Interviewer: What surface of the target does this binder cover?

Designer: The target is an RNA 2',3'-cyclic phosphodiesterase from Pseudonocardiaceae. The 72-residue minibinder lies mainly across strands and loops, where aromatic and aliphatic side chains mix with histidines, threonines and arginines. Every structure and binding outcome here is computed, not measured.

Interviewer: The target sequence is: MTRLFTALPLPDAAADHLAGQLADRLPTTPSGLRLIPREQWHITVGFYGEDDPNQRAARLHERVKNLRAPRLSLAGSGTFSGVCWVGVDTGGPALGALAEAADAAAGGHARYTPHLTVARCPKGSPLAEGMARALGDYRGPEWTAGELVLFRSELGSAGPVYTPVDQVRLRTTG

The starting binder is: MDLDEFDRLVRELYKDFKKEVDDDDFQNPEDFLEAFYDYFTEDYKKENNGAPLSDEQAKEFHRVVDELWFSR

Predicted starting complex, target first:
């Protein structure tokens, strides 16, 4: 039994593009704004809590085997409760269908709203909103998200640590 | 601090954290975990000479966070 969630990782081209734009638009990091390390960037799909990794992986493989990989791009920005996120554009229903098949409703929120968290700050601080304004017109390259990754979530002494424990390849053709 | 005292501290700080957030802000338990972890550790480090959580404390924090999330 381990704490498990699924997410879509960013391909190098999309992550490089965002990282370069962050460096250009935010050349110095204001005190109190904590940037999420690039290696932790992901678009969460489903959360399962403490679960059996083999049983969860088998369920995911079965439920997503005929689903098409969504086409995605990063676009726009926003905030909530001291979080700055980059939005996710999709060209059709594939991400929603994937989220349903991956039991995204188990995450406890009424709607699945895909996003990429890029920074955190204390609530009430204007820093997250300032960053979101700097990223408001951001648009990244499009990609086909061909892999859903099952992660183990651990909380080490230095913060969250995410370890891939399985991958599900999605249909990219036919 | 023993784990029973740590558990009480986490739950007391959650009461304060809850006053500062809207439950609808969090899209999933990982967003919730990350936000509350940041809130908690800023206060905890100040009171504990900047020391990070021990491995046992981190596991206990994780367990309490999931309990709080799924009980709401």

Is there any binding benefit from Y37S+F70V?

Designer: None; it's a predicted liability. The binder's Tyr37, in helix 2, rests against target Leu155 and Gly159, and its Phe70, in helix 3, meets target Phe47. Serine only grazes the target, and valine makes no lasting contact. Lost aromatic packing is the likely cost, though neither mutation is isolated.

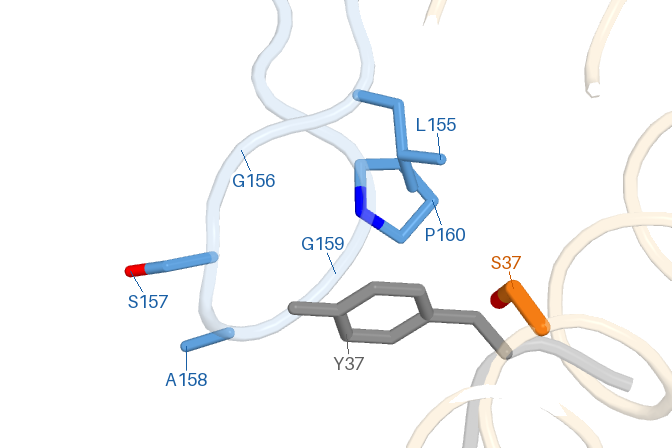
Y37S beside target Leu155 and Gly159, with the old side chain gray, the new one orange and target residues blue. Throughout, dashed lines are the polar contacts of just the one model drawn; a bond that most other predictions lack is treated as absent in the text.

Interviewer: Does Y37W+L53I improve complementarity at the interface?

Designer: No, predicted binding is about the same, so the start remains the working design. Tryptophan covers target Leu155 and Gly159 as tyrosine does, suggesting another large ring can serve. At binder loop position 53, both leucine and isoleucine merely brush target Ser157.

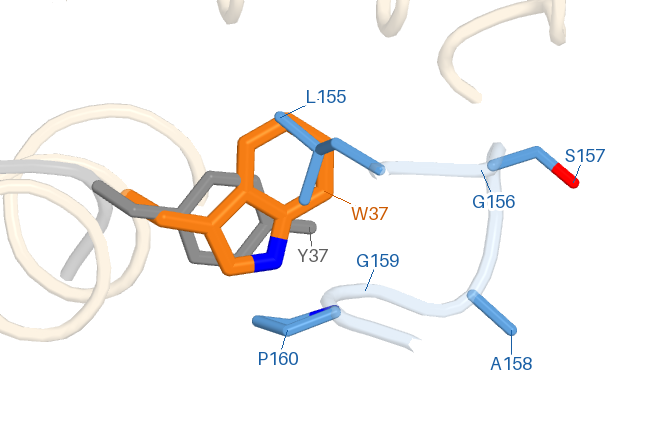
Y37W beside the target stretch from Leu155 to Pro160.

Interviewer: I'm curious whether E34H leaves the target bound more firmly.

Designer: No, less firmly in the prediction. Binder Glu34, in helix 2, forms a salt bridge with target Arg120 and a hydrogen bond to target Tyr162. The histidine candidate can't be placed reliably, so its contacts offer no explanation.

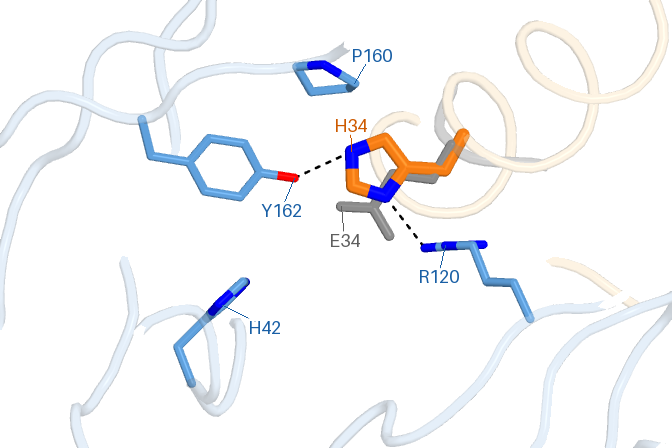
E34H with target His42, Arg120, Pro160 and Tyr162.

Interviewer: Does E34V bring about stronger binding?

Designer: No; modelled binding roughly matches the working design, which keeps glutamate. Valine gives up the salt bridge and hydrogen bond but lies against target Arg120 and Pro160. Nonpolar packing may compensate, so the charge here appears dispensable.

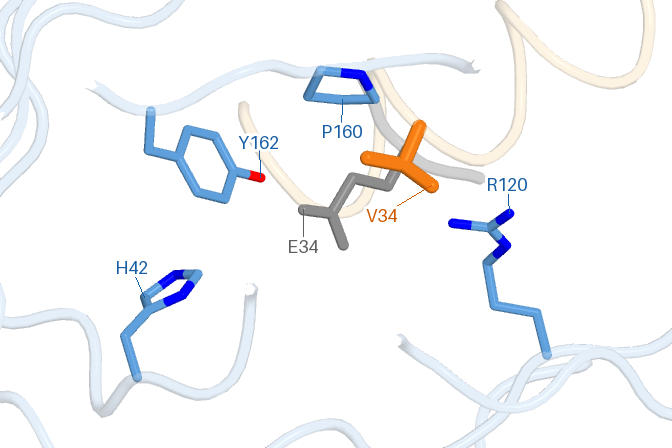
E34V near target Arg120, Pro160 and Tyr162.

Interviewer: Should I prioritize A35L when choosing which binders to make?

Designer: Yes, predicted binding rises, and this becomes the working design. Binder Ala35, in helix 2, hardly reaches target Arg120. Leucine settles against the target's Gly82, Val83 and Arg120, probably filling space that alanine's methyl group leaves empty.

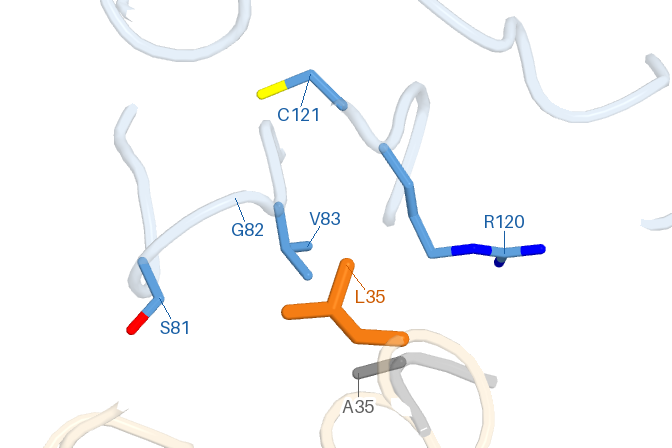
A35L beside target Gly82, Val83 and Arg120.

Interviewer: Any binding benefit from L35W?

Designer: None; the prediction makes it a liability. Tryptophan keeps leucine's partners and adds target Cys121, but binder Glu30 loses its hydrogen bond to target His42, and binder Gln27 leaves target Thr113. The bulky ring may shift how the binder sits.

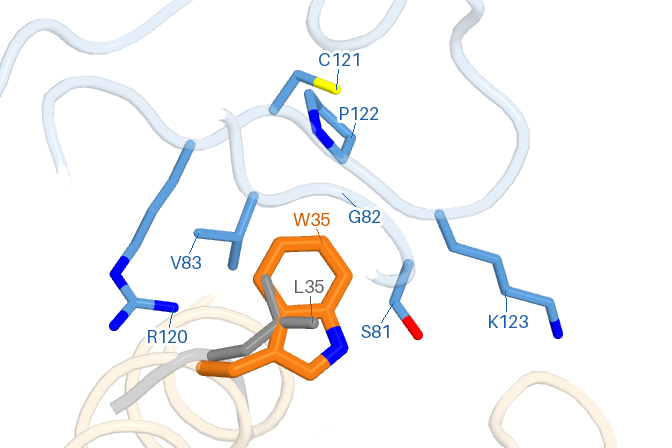
L35W with target Gly82, Val83, Arg120 and Cys121.

Interviewer: Does L35W+L68F improve the fit?

Designer: No, computed binding worsens. Tryptophan now spreads to target Ser81 and Cys121 through Lys123 but leaves target Val83. Binder position 68, in helix 3, has no stable contact with either side chain. Both tryptophan candidates suggest that leucine's size suits this spot better.

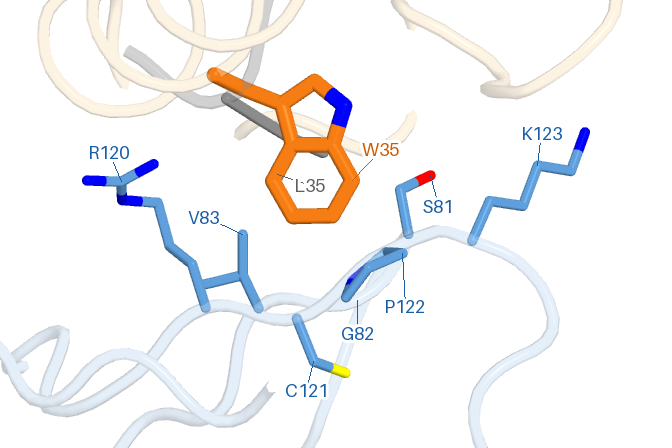
L35W with target Ser81 to Val83 and Arg120 to Lys123.

Interviewer: Does D38S leave the target held more firmly than the working design does?

Designer: No, the expected hold is weaker. Binder Asp38, in helix 2, forms salt bridges with target Arg34 and Arg120. Neutral serine scarcely reaches either, so this positive patch probably needs the carboxylate.

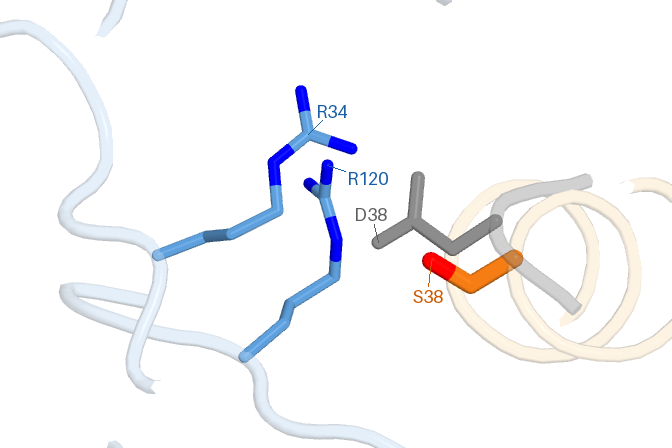
D38S beside target Arg34 and Arg120.

Interviewer: Does D31A bring about stronger binding?

Designer: No, predicted binding weakens sharply. Binder Asp31, in helix 2, lies against target Phe80 and hydrogen-bonds to target His115 and Thr117. Alanine keeps the Phe80 contact but cannot make those bonds, which likely anchor the helix.

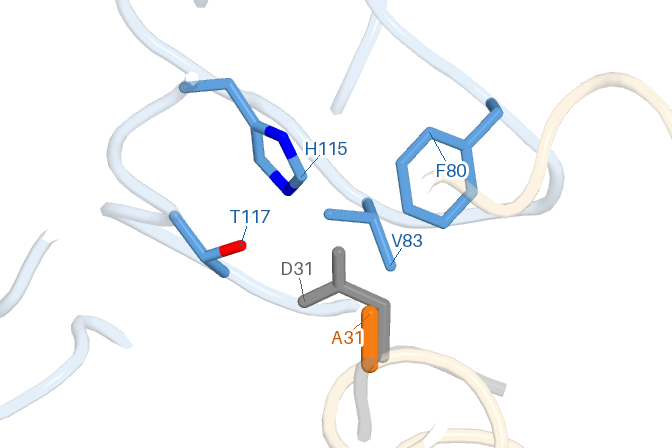
D31A with target Phe80, Val83, His115 and Thr117.

Interviewer: Should I prioritize F26L+K46E?

Designer: No, modelled binding falls. In the binder loop before helix 2, Phe26 touches target Phe80 and Ser81. Leucine keeps Phe80 and a backbone hydrogen bond to target His109, but loses Ser81. Binder position 46, in helix 2, has no lasting contact before or after. The missing ring is a plausible cause, though the charge reversal could contribute.

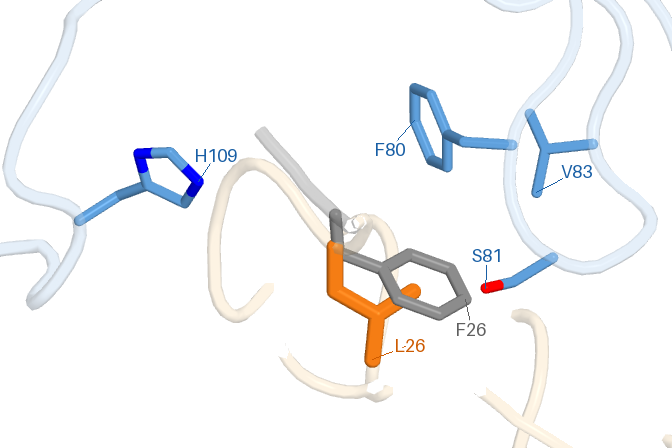
F26L near target Phe80, Ser81 and His109.

Interviewer: Any binding benefit from A58D+F61L?

Designer: None; it's a large predicted liability. In helix 3, binder Ala58 sits against target Leu155, which binder Phe61 skims. A charge beside leucine could be unfavorable, but this candidate has no dependable pose, so the cause stays open.

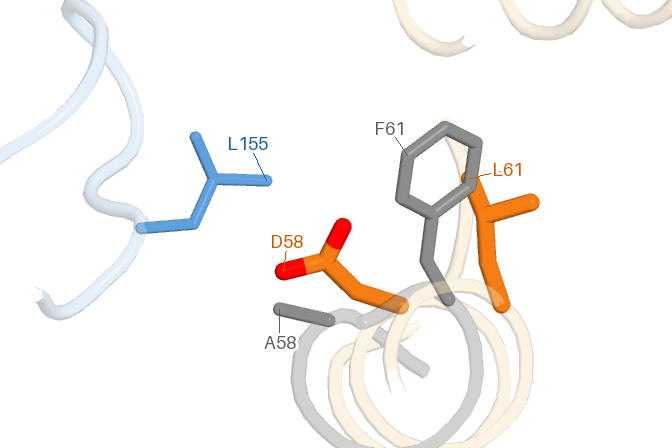
A58D+F61L beside target Leu155.

Interviewer: Does L33V+H62Q improve complementarity?

Designer: Yes, predicted binding improves greatly, and both mutations join A35L in the working design. At binder position 33, in helix 2, valine trades leucine's packing against target Phe47 for light contact with target Arg3 and Leu155. At position 62, in helix 3, glutamine keeps histidine's contacts with Arg3 and Leu155, drops target Glu154, and adds a hydrogen bond to the Leu155 backbone.

The binder's loop also gains hydrogen bonds, from Asp24 to target His109 and from Gln27 to target Thr113. The smaller valine may let the binder settle while glutamine's amide secures it, but the credit belongs to the pair.

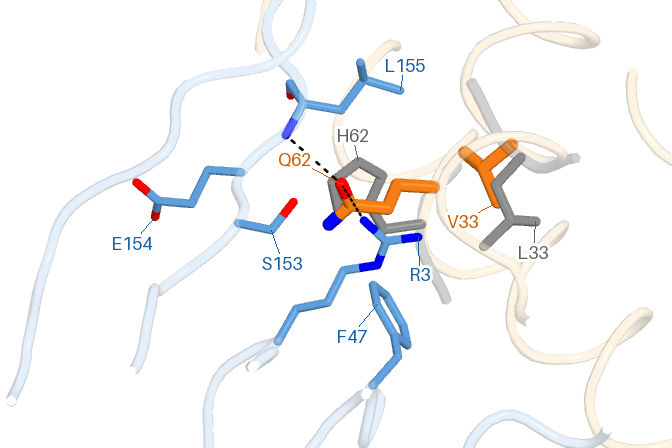
L33V+H62Q with target Arg3, Phe47, Glu154 and Leu155.

Interviewer: I'd like to know whether V21F leaves the target bound more firmly.

Designer: No, less firmly, as modelled. Binder Val21, in a loop, nestles against target Ser81, while phenylalanine makes only glancing contact. The ring may fit poorly, and a new salt bridge from binder Glu20 to target Lys123 doesn't rescue the candidate.

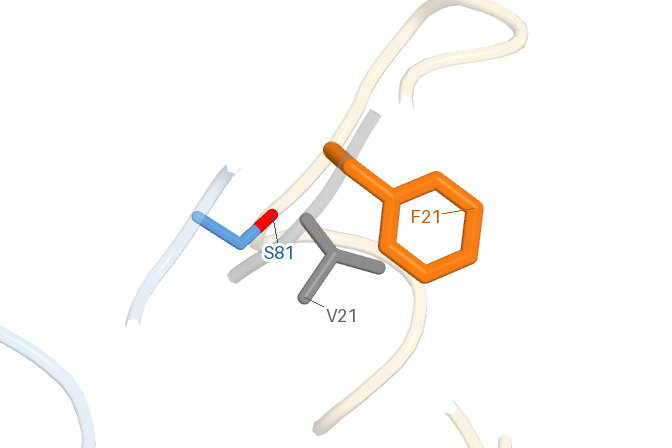
V21F beside target Ser81.

Interviewer: Does Y37F+F61H bring about stronger binding?

Designer: No, computed binding weakens. In the working design, Tyr37 hydrogen-bonds to the backbone of target Gly156 and Ser157. Phenylalanine still covers target Leu155 but lacks the hydroxyl for those bonds. Binder position 61 only brushes Leu155 either way, so the hydroxyl is the likelier explanation, though it isn't isolated.

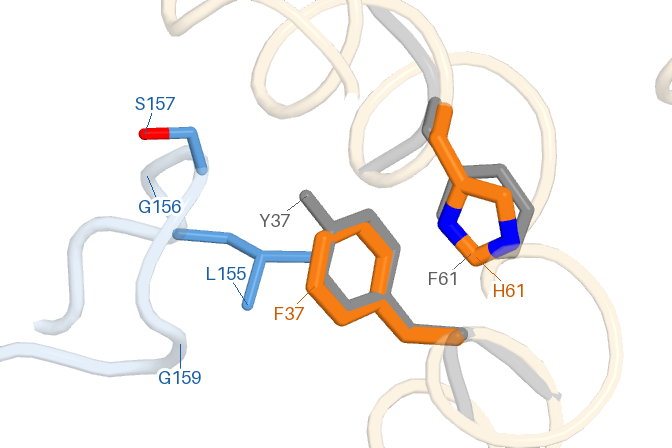
Y37F+F61H with target Leu155, Gly156 and Ser157.

Interviewer: Should I prioritize F26I?

Designer: No, predicted binding falls steeply. Isoleucine keeps target Phe80 but loses target Ser81, as leucine does. The binder loop also loses its hydrogen bonds from Asp24 and to target Thr113, though other contacts form. The flat ring may hold this loop in a way that branched side chains can't.

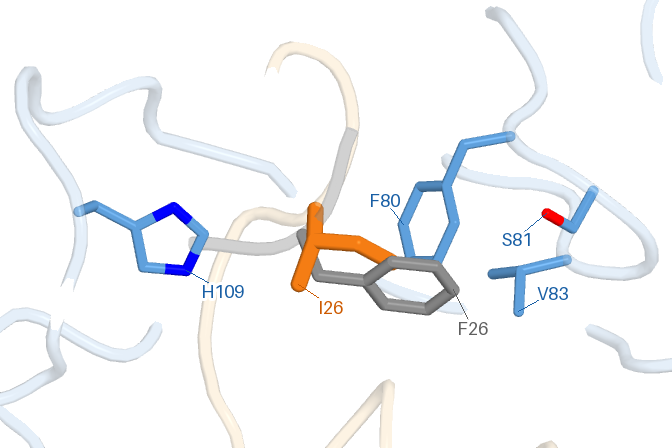
F26I near target Phe80, Ser81 and His109.

Interviewer: Any binding benefit from D31N?

Designer: None; it's a severe predicted liability. Asparagine retains target Phe80 and the hydrogen bond to target His115, but loses target Val83 and Thr117. It resembles aspartate in size, yet is neutral and swaps an acceptor oxygen for a donor group. Together with alanine's result, that suggests the carboxylate itself matters.

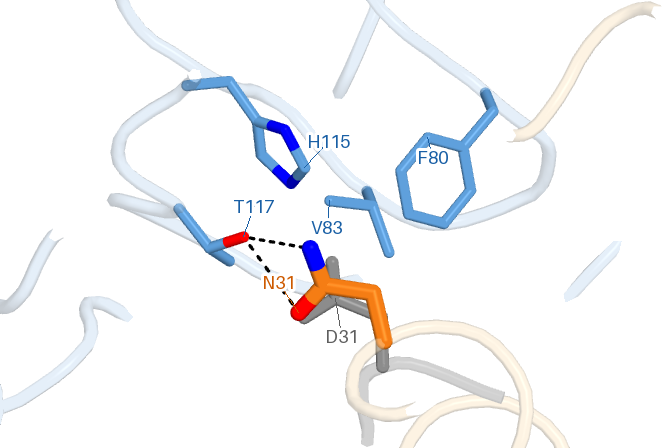
D31N with target Phe80, Val83, His115 and Thr117.

Interviewer: Which design is best overall?

Designer: The one carrying L33V+A35L+H62Q, predicted to bind far better than the start. Its sequence is: MDLDEFDRLVRELYKDFKKEVDDDDFQNPEDFVELFYDYFTEDYKKENNGAPLSDEQAKEFQRVVDELWFSR

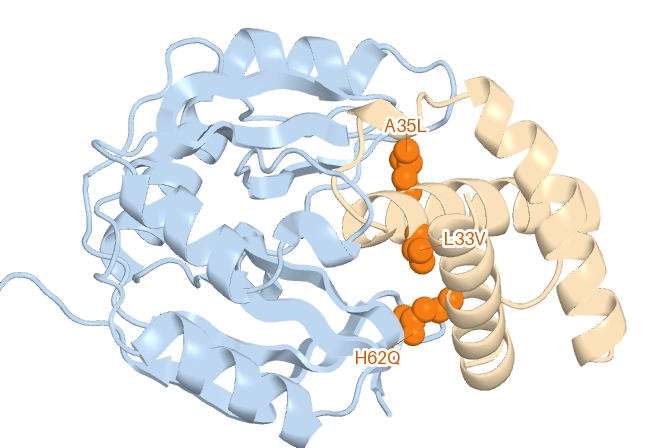
The final complex, with the target pale blue, the binder pale orange and the side chains changed by L33V+A35L+H62Q as orange spheres.

Interviewer: What does this target want from a binder?

Designer: The predictions favor an interface carried by helix 2 and the loop before it. The binder does best with aspartate at 31 for target His115 and Thr117, aspartate at 38 for target Arg34 and Arg120, and phenylalanine at 26 against target Phe80 and Ser81. Leucine at 35 suits the space by target Gly82 and Val83, while binder position 34 tolerates glutamate or valine.

Around target Leu155, they favor a large aromatic at binder position 37, with tyrosine also able to bond to the target backbone, and glutamine at 62 paired with valine at 33.

They argue against neutralizing binder Asp31 or Asp38, making Phe26 aliphatic, placing bulky rings at 21 or 35, putting histidine at 34, or combining aspartate at 58 with leucine at 61.